Q: The target is a ferredoxin from Enterococcaceae: MKCEIIPDRCIACGLCQTIAPEIFDYTDDGLVLFVGEPEATHEFIPESQQDAVIQSAKRCPSHAILYQNS

The starting antibody Fv, numbered sequentially along each chain, is: VH: EVQLVESGGALVQPGRSLRLSCAASGFTFSDYQMHWVRQAPGKGLEWVSGISMNGKAIGYADSVKGRFTISRDNAKNSLYLQVNSLRAEDTALYYCVKQSVIENDDGDIDLAFDYWGQGTLVTVSS VL: DIVMTQFPLSLPVTPGEPASISCRSSQSLLDIDGNSLLDWYLQKPGQSPQLLIYLASNRLSGVPDRFSGSGSGTDFTLKISRVEAEDVGVYYCMQNRGFATFGQGTRLEIK

Predicted complex (target, then binder):
């Protein structure tokens, strides 16, 4: 699974970190980033985290989290 | 047992400031998004502000933007709301609220306000 | 903001009788999976609100089965099959599709 984030869409709701804390964090301005890779806009998701990323994408009110199944 | 205990509410004049606190126990505080919800006397519920697990994502209701500041100290298991430039319409009982992931039998999730404190009363009167 | 509208605002009931409370949102509360992001809370006299129903129709553990939620998208109903004295209080619907907003509340009273 490959995940894309679009930080400019993020409304700083906190939900994606709540659902997938090992994958998502926020900038100091509250915009979504990837844990450990704060400059990346795309990341491959380990199998153990794929369900959490799917739920984060579904619940994101501004559609700032996208994924492609492999 | 989840417990949320608010404090810091008082009777104050318009234009003054207060700091509201919420002491959390019975859960790993840093794992949960927290909120303030207020209720004016005899009125309904109004969401005020929310803050993410690590404090980096913050939202405010339009009625309080620029006047209120939410913060948290995860080492002290505490949530705060700094309420500045208080107005008569800010008179309310202020609740500390825990937001949790709740899952149904089909694996669908909701991010519900599952635990509420007793509230701390702010009264703004001349 | 998503506006939540409840009716009635006041609901006097006789013990043992059914009660029905309606909630309407100004926008669809559906997520991509077709779940409605609508919760119901009860605030008993002198108490803090407590969650009853999540995702429109799912009872929280420990909530009596006389409570049921239904509806989808914009129109929702909370039903109590037989009202008991302990059910007195104010019922709020809340949308969770965006930043939370609440209905005005429905006061359920024993007459």
């Amino acid at each position: 699974m490959k995940c894309e984030i679009i930080p400019d869409r993020c409304i700083a709701c906190g939900l994606c970190q709540t659902i997938a804390p090992e994958i998502f964090d926020y900038t100091d301005d509250g915009l979504v980033l990837f844990v450990g890779e704060p400059e990346a806009t795309h990341e491959f998701i380990p199998e153990s985290q794929q369900d959490a990323v799917i739920q984060s994408a579904k619940r994101c009110p501004s559609h700032a989290i996208l994924y492609q199944n492999s | 047992e989840v417990q949320l205990v608010e404090s810091g509410g008082a009777l104050v004049q318009p234009g003054r400031s207060l700091r509201l606190s919420c002491a959390a126990s019975g859960f790993t505080f840093s794992d949960y998004q927290m909120h303030w919800v207020r209720q004016a006397p005899g009125k309904g519920l109004e969401w005020v502000s929310g803050i993410s697990m690590n404090g980096k994502a913050i939202g405010y209701a339009d009625s309080v933007k620029g006047r209120f500041t939410i913060s948290r100290d995860n080492a002290k298991n505490s949530l705060y709301l700094q309420v500045n430039s208080l107005r008569a319409e800010d008179t309310a009982l202020y609740y500390c609220v825990k937001q949790s992931v709740i899952e149904n039998d089909d694996g669908d999730i909701d991010l519900a306000f599952d635990y509420w404190g007793q509230g701390t009363l702010v009264t703004v009167s001349s | 903001d998503i506006v939540m509208t409840q009716f009635p605002l006041s609901l006097p009931v006789t013990p043992g009788e059914p009660a029905s409370i309606s909630c309407r949102s100004s926008q669809s509360l559906l997520d991509i999976d077709g779940n409605s992001l609508l919760d119901w809370y009860l605030q008993k006299p002198g108490q803090s609100p407590q969650l009853l129903i999540y995702l429109a129709s799912n009872r929280l553990s420990g909530v009596p089965d006389r409570f049921s939620g239904s509806g989808s998208g914009t129109d929702f109903t909370l039903k109590i099959s037989r009202v008991e004295a302990e059910d007195v209080g104010v019922y709020y619907c809340m949308q969770n599709r965006g930043f939370a907003t609440f209905g005005q509340g429905t006061r359920l009273e024993i007459k």

A: All structures and effects on binding here are computed, reflecting how a prediction model judges the interface, and none is measured.

Q: The first mutant is H:Q33Y + H:G107V + L:I32V + L:F99Y, with H: and L: marking heavy and light chains and target residues unprefixed. H:Q33 hydrogen-bonds to T18 and the C13 backbone, H:G107 grazes Q55, L:I32 meets K58, and L:F99 covers I11 and C13. What happens?

A: It scores far below the start, with no reliable binding arrangement from which to read contacts. Tyrosine may be too bulky at H:33, but any of the substitutions could be responsible.

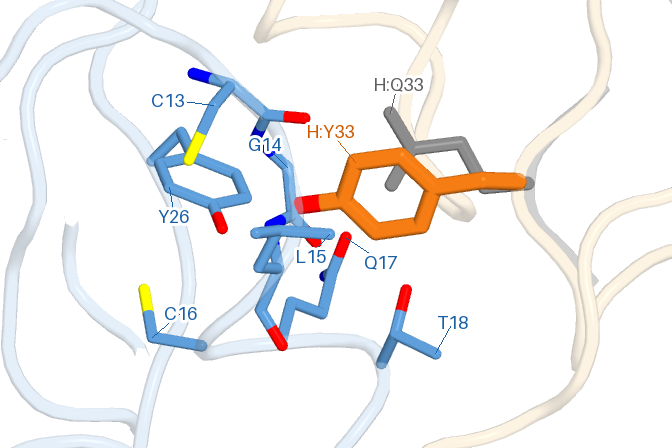
H:Q33Y is overlaid on the earlier pose near C13, G14 and T18, with the old side chain gray, the new one orange and target residues blue. Dashes in these pictures mark polar contacts in a single prediction; some don't hold up in repeat predictions, and the text doesn't count them.

Q: What about H:A57P + H:I109Y? H:A57 rests against A12 and Y26, and H:I109, in CDR-H3, against I19, Q55 and R59.

A: Predicted affinity is much lower, and the placement is uncertain. Proline could distort CDR-H2, or tyrosine could crowd the target's helices.

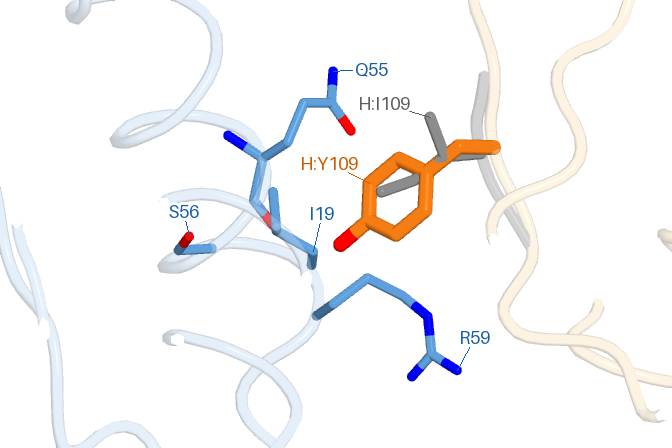
H:I109Y is overlaid on the earlier pose beside I19, Q55 and R59.

Q: Next is H:Q33A + L:D33A + L:L37K + L:N96A. Besides H:Q33, this alters L:D33, which salt-bridges K58, L:L37, which lies against R59, and L:N96, whose backbone hydrogen-bonds to R59.

A: The modelled interface deteriorates sharply and has no dependable geometry. Removing an acid and adding a lysine near the positive K58 and R59 is plausibly unfavorable.

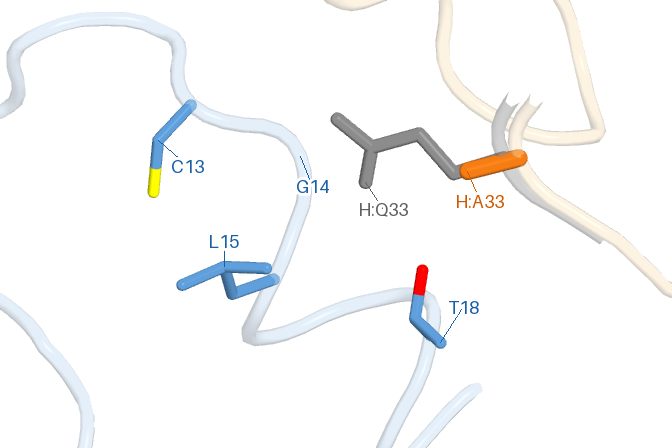
H:Q33A is overlaid on the earlier pose near C13, G14 and T18.

Q: How does H:K56F + H:A57F + H:V101W + L:D33Y fare? H:K56 salt-bridges D25 and joins H:A57 against Y26, H:V101 brushes T18, and L:D33 pairs with K58.

A: It is expected to hurt badly, and the model cannot settle on a complex. The aromatics give up both salt bridges and may simply not fit.

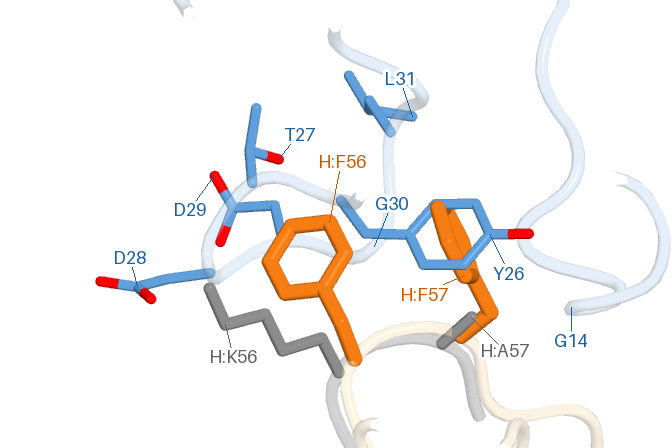
H:K56F and H:A57F are overlaid on the earlier pose near Y26, T27 and G30.

Q: And H:Q33I + H:M53A + L:D33T + L:L37F? H:Q33 sits by C13, G14 and T18, H:M53 touches Q17 and T18, and the light-chain residues meet K58 and R59.

A: This scores far below the start, without trustworthy contacts. Alanine probably covers less of the Q17 helix, and threonine cannot replace the charge facing K58.

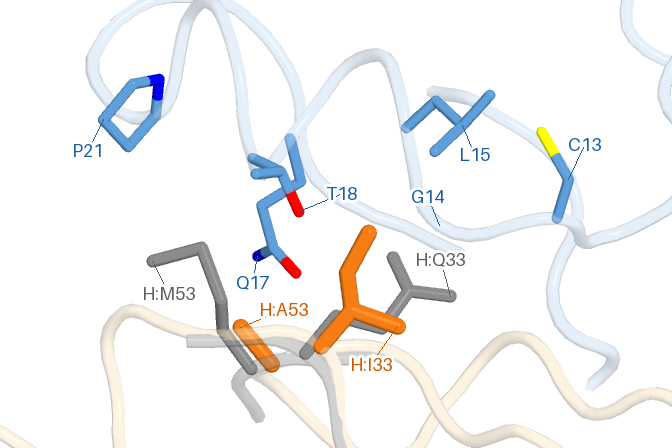
H:Q33I and H:M53A are overlaid on the earlier pose near G14, Q17 and T18.

Q: Consider L:N35I + L:R97H. L:N35 has no consistent target contact, while L:R97, in CDR-L3, lies close to R59.

A: The modelled interface improves, making this the running best. L:H97 rests against P61, and L:I35 still has no regular partner. Relief of repulsion between the arginines is a likely reason, although the histidine is not tested alone.

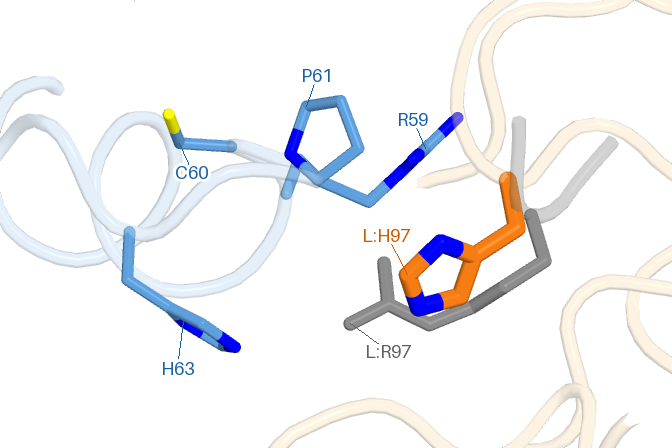
L:R97H is shown with R59, P61 and H63.

Q: On that background, what of H:S52L + H:G107D + H:D110E + L:N96D? H:S52 touches Y26, H:G107 and H:D110 skim Q55 and R59 respectively, and the L:N96 backbone bonds to R59.

A: Predicted affinity falls far below the running best, and the docking is unreliable. Leucine may crowd Y26, or CDR-H3 may need glycine's flexibility.

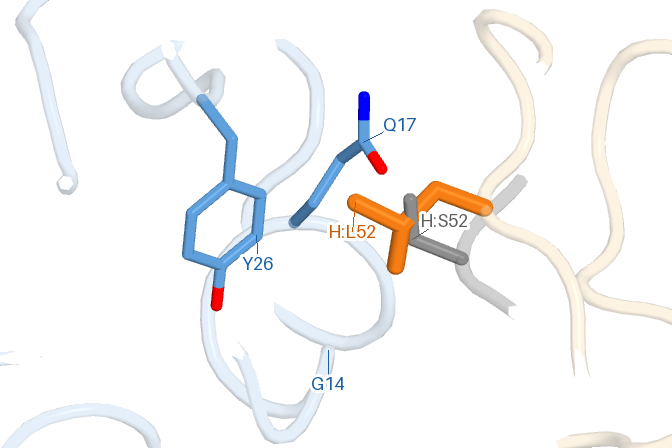
H:S52L is shown with G14, Q17 and Y26.

Q: Now take H:M53I + H:V101I + L:I32R + L:N96E. Here H:M53 touches Q17 and P21, H:V101 grazes T18 and I19, L:I32 meets K58, and L:N96 keeps its bond to R59.

A: It scores above the running best and replaces it. H:I101 sits more fully against T18 and I19, H:I53 keeps Q17, and L:R32 still touches K58, while L:E96 has no lasting contact. Elsewhere, L:F99 gains A12 and H:L111 loses T18. Isoleucine's extra carbon at H:101 may fill a gap, but the credit cannot be divided.

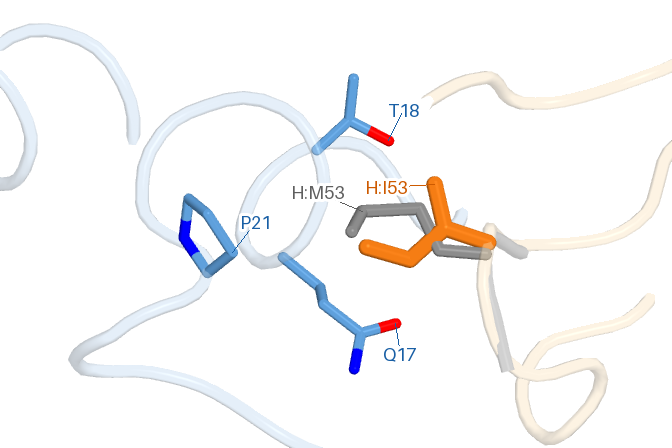
H:M53I is shown with Q17, T18 and P21.

Q: What follows from H:I53V + H:A57V + L:G98L + L:F99L? H:I53 touches Q17, H:A57 meets A12 and Y26, L:G98 brushes I11 and P61, and L:F99 covers I11, A12 and C13.

A: The modelled interface deteriorates greatly, leaving no clear binding mode. Positions H:57 and L:98 may have little spare room, and leucine lacks phenylalanine's broad face.

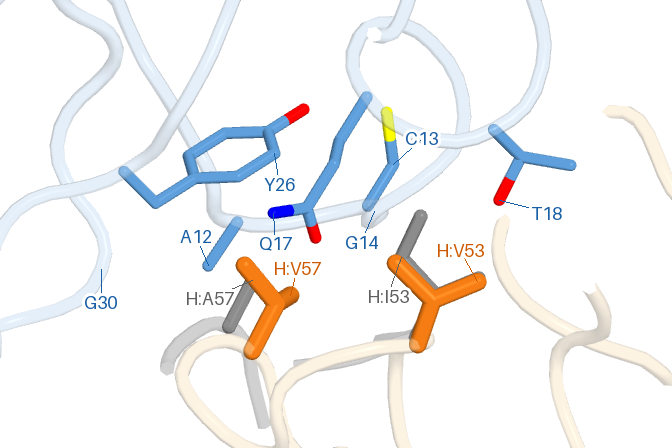
H:I53V and H:A57V are shown with A12, Q17 and Y26.

Q: What about L:L55W + L:F99L? L:L55, in CDR-L2, only just reaches R59, and L:F99 lies over the I11–C13 loop.

A: The pair is expected to hurt severely, and its position on the target is unresolved. Losing the phenyl ring is a recurring suspect, though tryptophan could also clash.

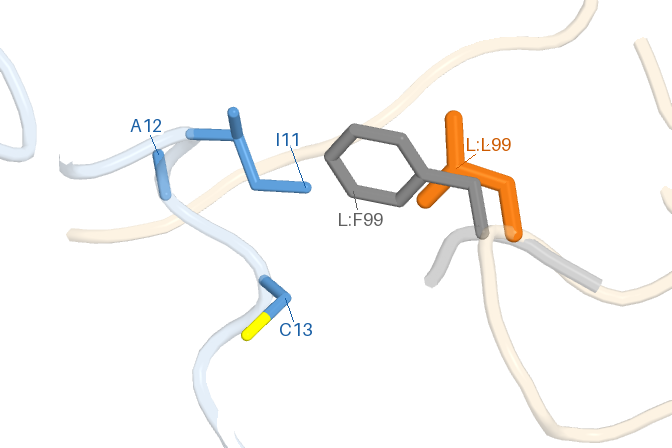
L:F99L is shown with I11, A12 and C13.

Q: How about H:K56M + L:L37Y + L:H97Y + L:F99M? The old residues contact, in order, D25 and Y26, R59, P61, and the I11–C13 loop.

A: It scores far below the running best, with no credible pose. Methionine approximates lysine's shape but cannot salt-bridge D25, one of several possible costs.

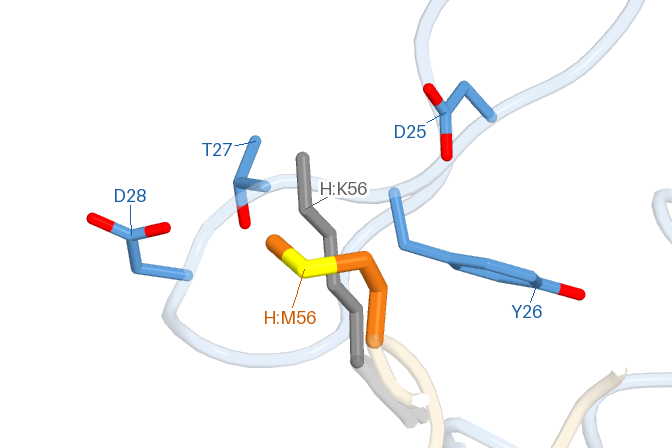
H:K56M is shown with D25, Y26 and T27.

Q: And L:D31N + L:F99L? L:D31 lies against K58, and L:F99 against I11, A12 and C13.

A: Predicted affinity is much lower, and the contacts cannot be trusted. Every mutant carrying L:F99L has scored far lower, suggesting that the ring matters. Still, asparagine also removes a negative charge beside K58.

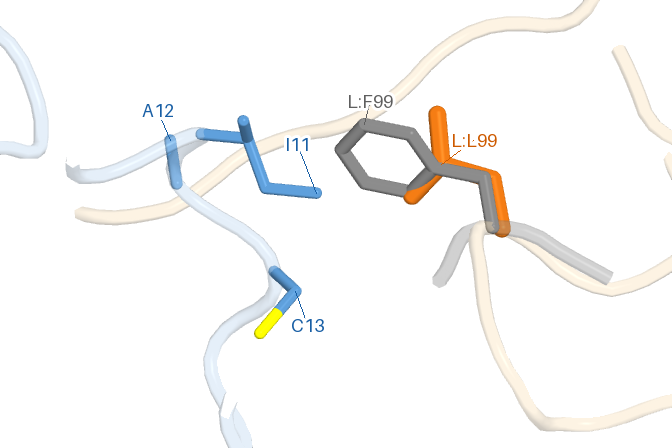
L:F99L is shown beside the target's I11–C13 loop.

Q: Next comes H:I53W + H:K56G + H:I101L + L:D33W. H:I53 touches Q17, H:I101 touches T18 and I19, and H:K56 and L:D33 pair with D25 and K58 respectively.

A: The model finds no convincing fit, and the mutant scores far below the running best. Losing both charge pairs while adding bulky tryptophans could explain it.

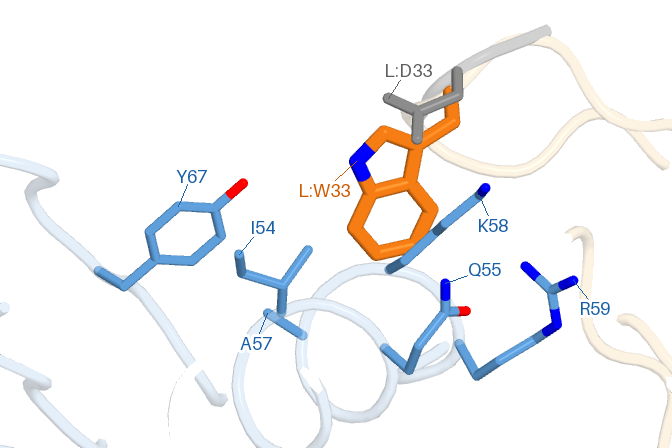
L:D33W is overlaid on the earlier pose near Q55, K58 and R59.

Q: What does H:S52R + H:K56R + L:R32I + L:L37F do? H:S52 skims G14, Q17 and Y26, H:K56 pairs with D25, L:R32 touches K58, and L:L37 touches R59.

A: It is expected to hurt considerably, and the complex is poorly defined. Keeping the charge at H:56 does not protect this combination, perhaps because arginine at H:52 or phenylalanine at L:37 is too large.

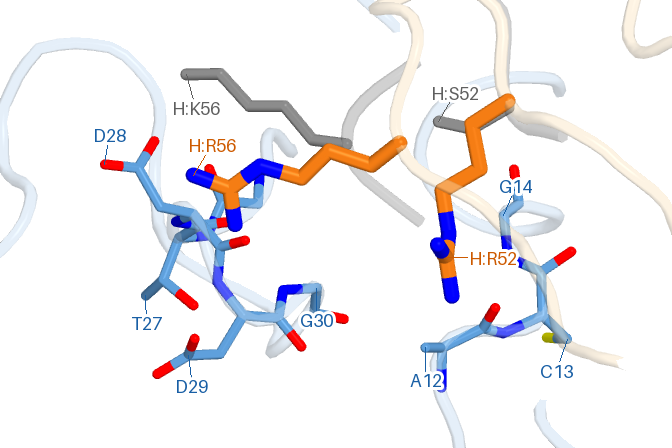
H:S52R and H:K56R are overlaid on the earlier pose near G14, Y26 and D28.

Q: What about H:Q33M + H:D110L + H:L111A + L:A100S? H:Q33 touches G14 and hydrogen-bonds to C13 and T18, H:L111 meets L15, and neither H:D110 nor L:A100 has a consistent partner.

A: Predicted affinity is higher, and this becomes the running best. H:M33 lies against G14 and T18 without the hydrogen bonds. H:L110 grazes R59, H:A111 brushes L15 and R59, and L:S100 has no regular contact. H:I53 also gains T18, and the L:E96 backbone bonds to R59.

Methionine is flexible and close to glutamine in size, so it may fit where tyrosine, alanine and isoleucine might not. The accompanying substitutions leave that unproven.

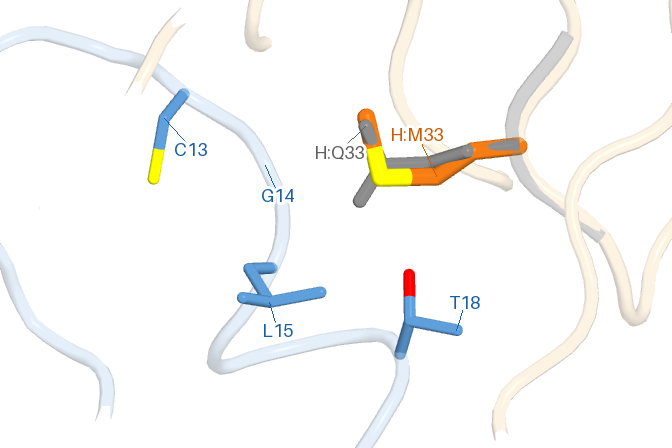
H:Q33M is shown with C13, G14, L15 and T18.

Q: Which design is best overall?

A: That mutant, which scores far above the start and has a confidently modelled interface. It carries H:Q33M + H:M53I + H:V101I + H:D110L + H:L111A + L:I32R + L:N35I + L:N96E + L:R97H + L:A100S.

Its sequence is: VH: EVQLVESGGALVQPGRSLRLSCAASGFTFSDYMMHWVRQAPGKGLEWVSGISINGKAIGYADSVKGRFTISRDNAKNSLYLQVNSLRAEDTALYYCVKQSIIENDDGDILAAFDYWGQGTLVTVSS VL: DIVMTQFPLSLPVTPGEPASISCRSSQSLLDRDGISLLDWYLQKPGQSPQLLIYLASNRLSGVPDRFSGSGSGTDFTLKISRVEAEDVGVYYCMQEHGFSTFGQGTRLEIK

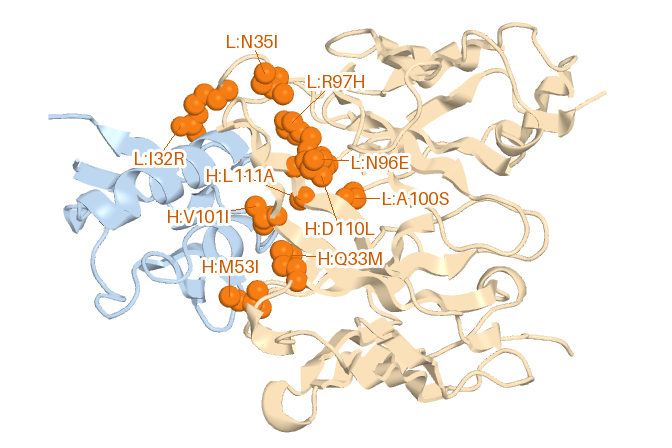
The final complex has the target pale blue, the binder pale orange and side chains that differ from the start as orange spheres.

Q: What does this target want from a binder?

A: The predictions favor complementary charges. L:D31, L:D33 and H:D108 salt-bridge K58, L:E96 pairs with R59, and H:K56 with D25, which also takes a hydrogen bond from H:N54. Positive charge can still fit near the target's basic patch: L:R32 hydrogen-bonds to H63 and the backbones of A57 and I65.

They also favor moderately sized nonpolar side chains. H:M33, H:I53 and H:I101 surround T18, H:I109 spans I19, Q55 and R59, and L:L37 meets R59. Rings suit L:F99 over I11–C13 and L:H97 against P61, while H:S52, H:A57, H:G107 and L:G98 appear best kept small.

The predictions disfavor arginine at L:97, removing the charges at H:56 or L:33, replacing L:F99, and adding large aromatics around the interface. Since every mutant combines substitutions, each of these preferences remains an inference.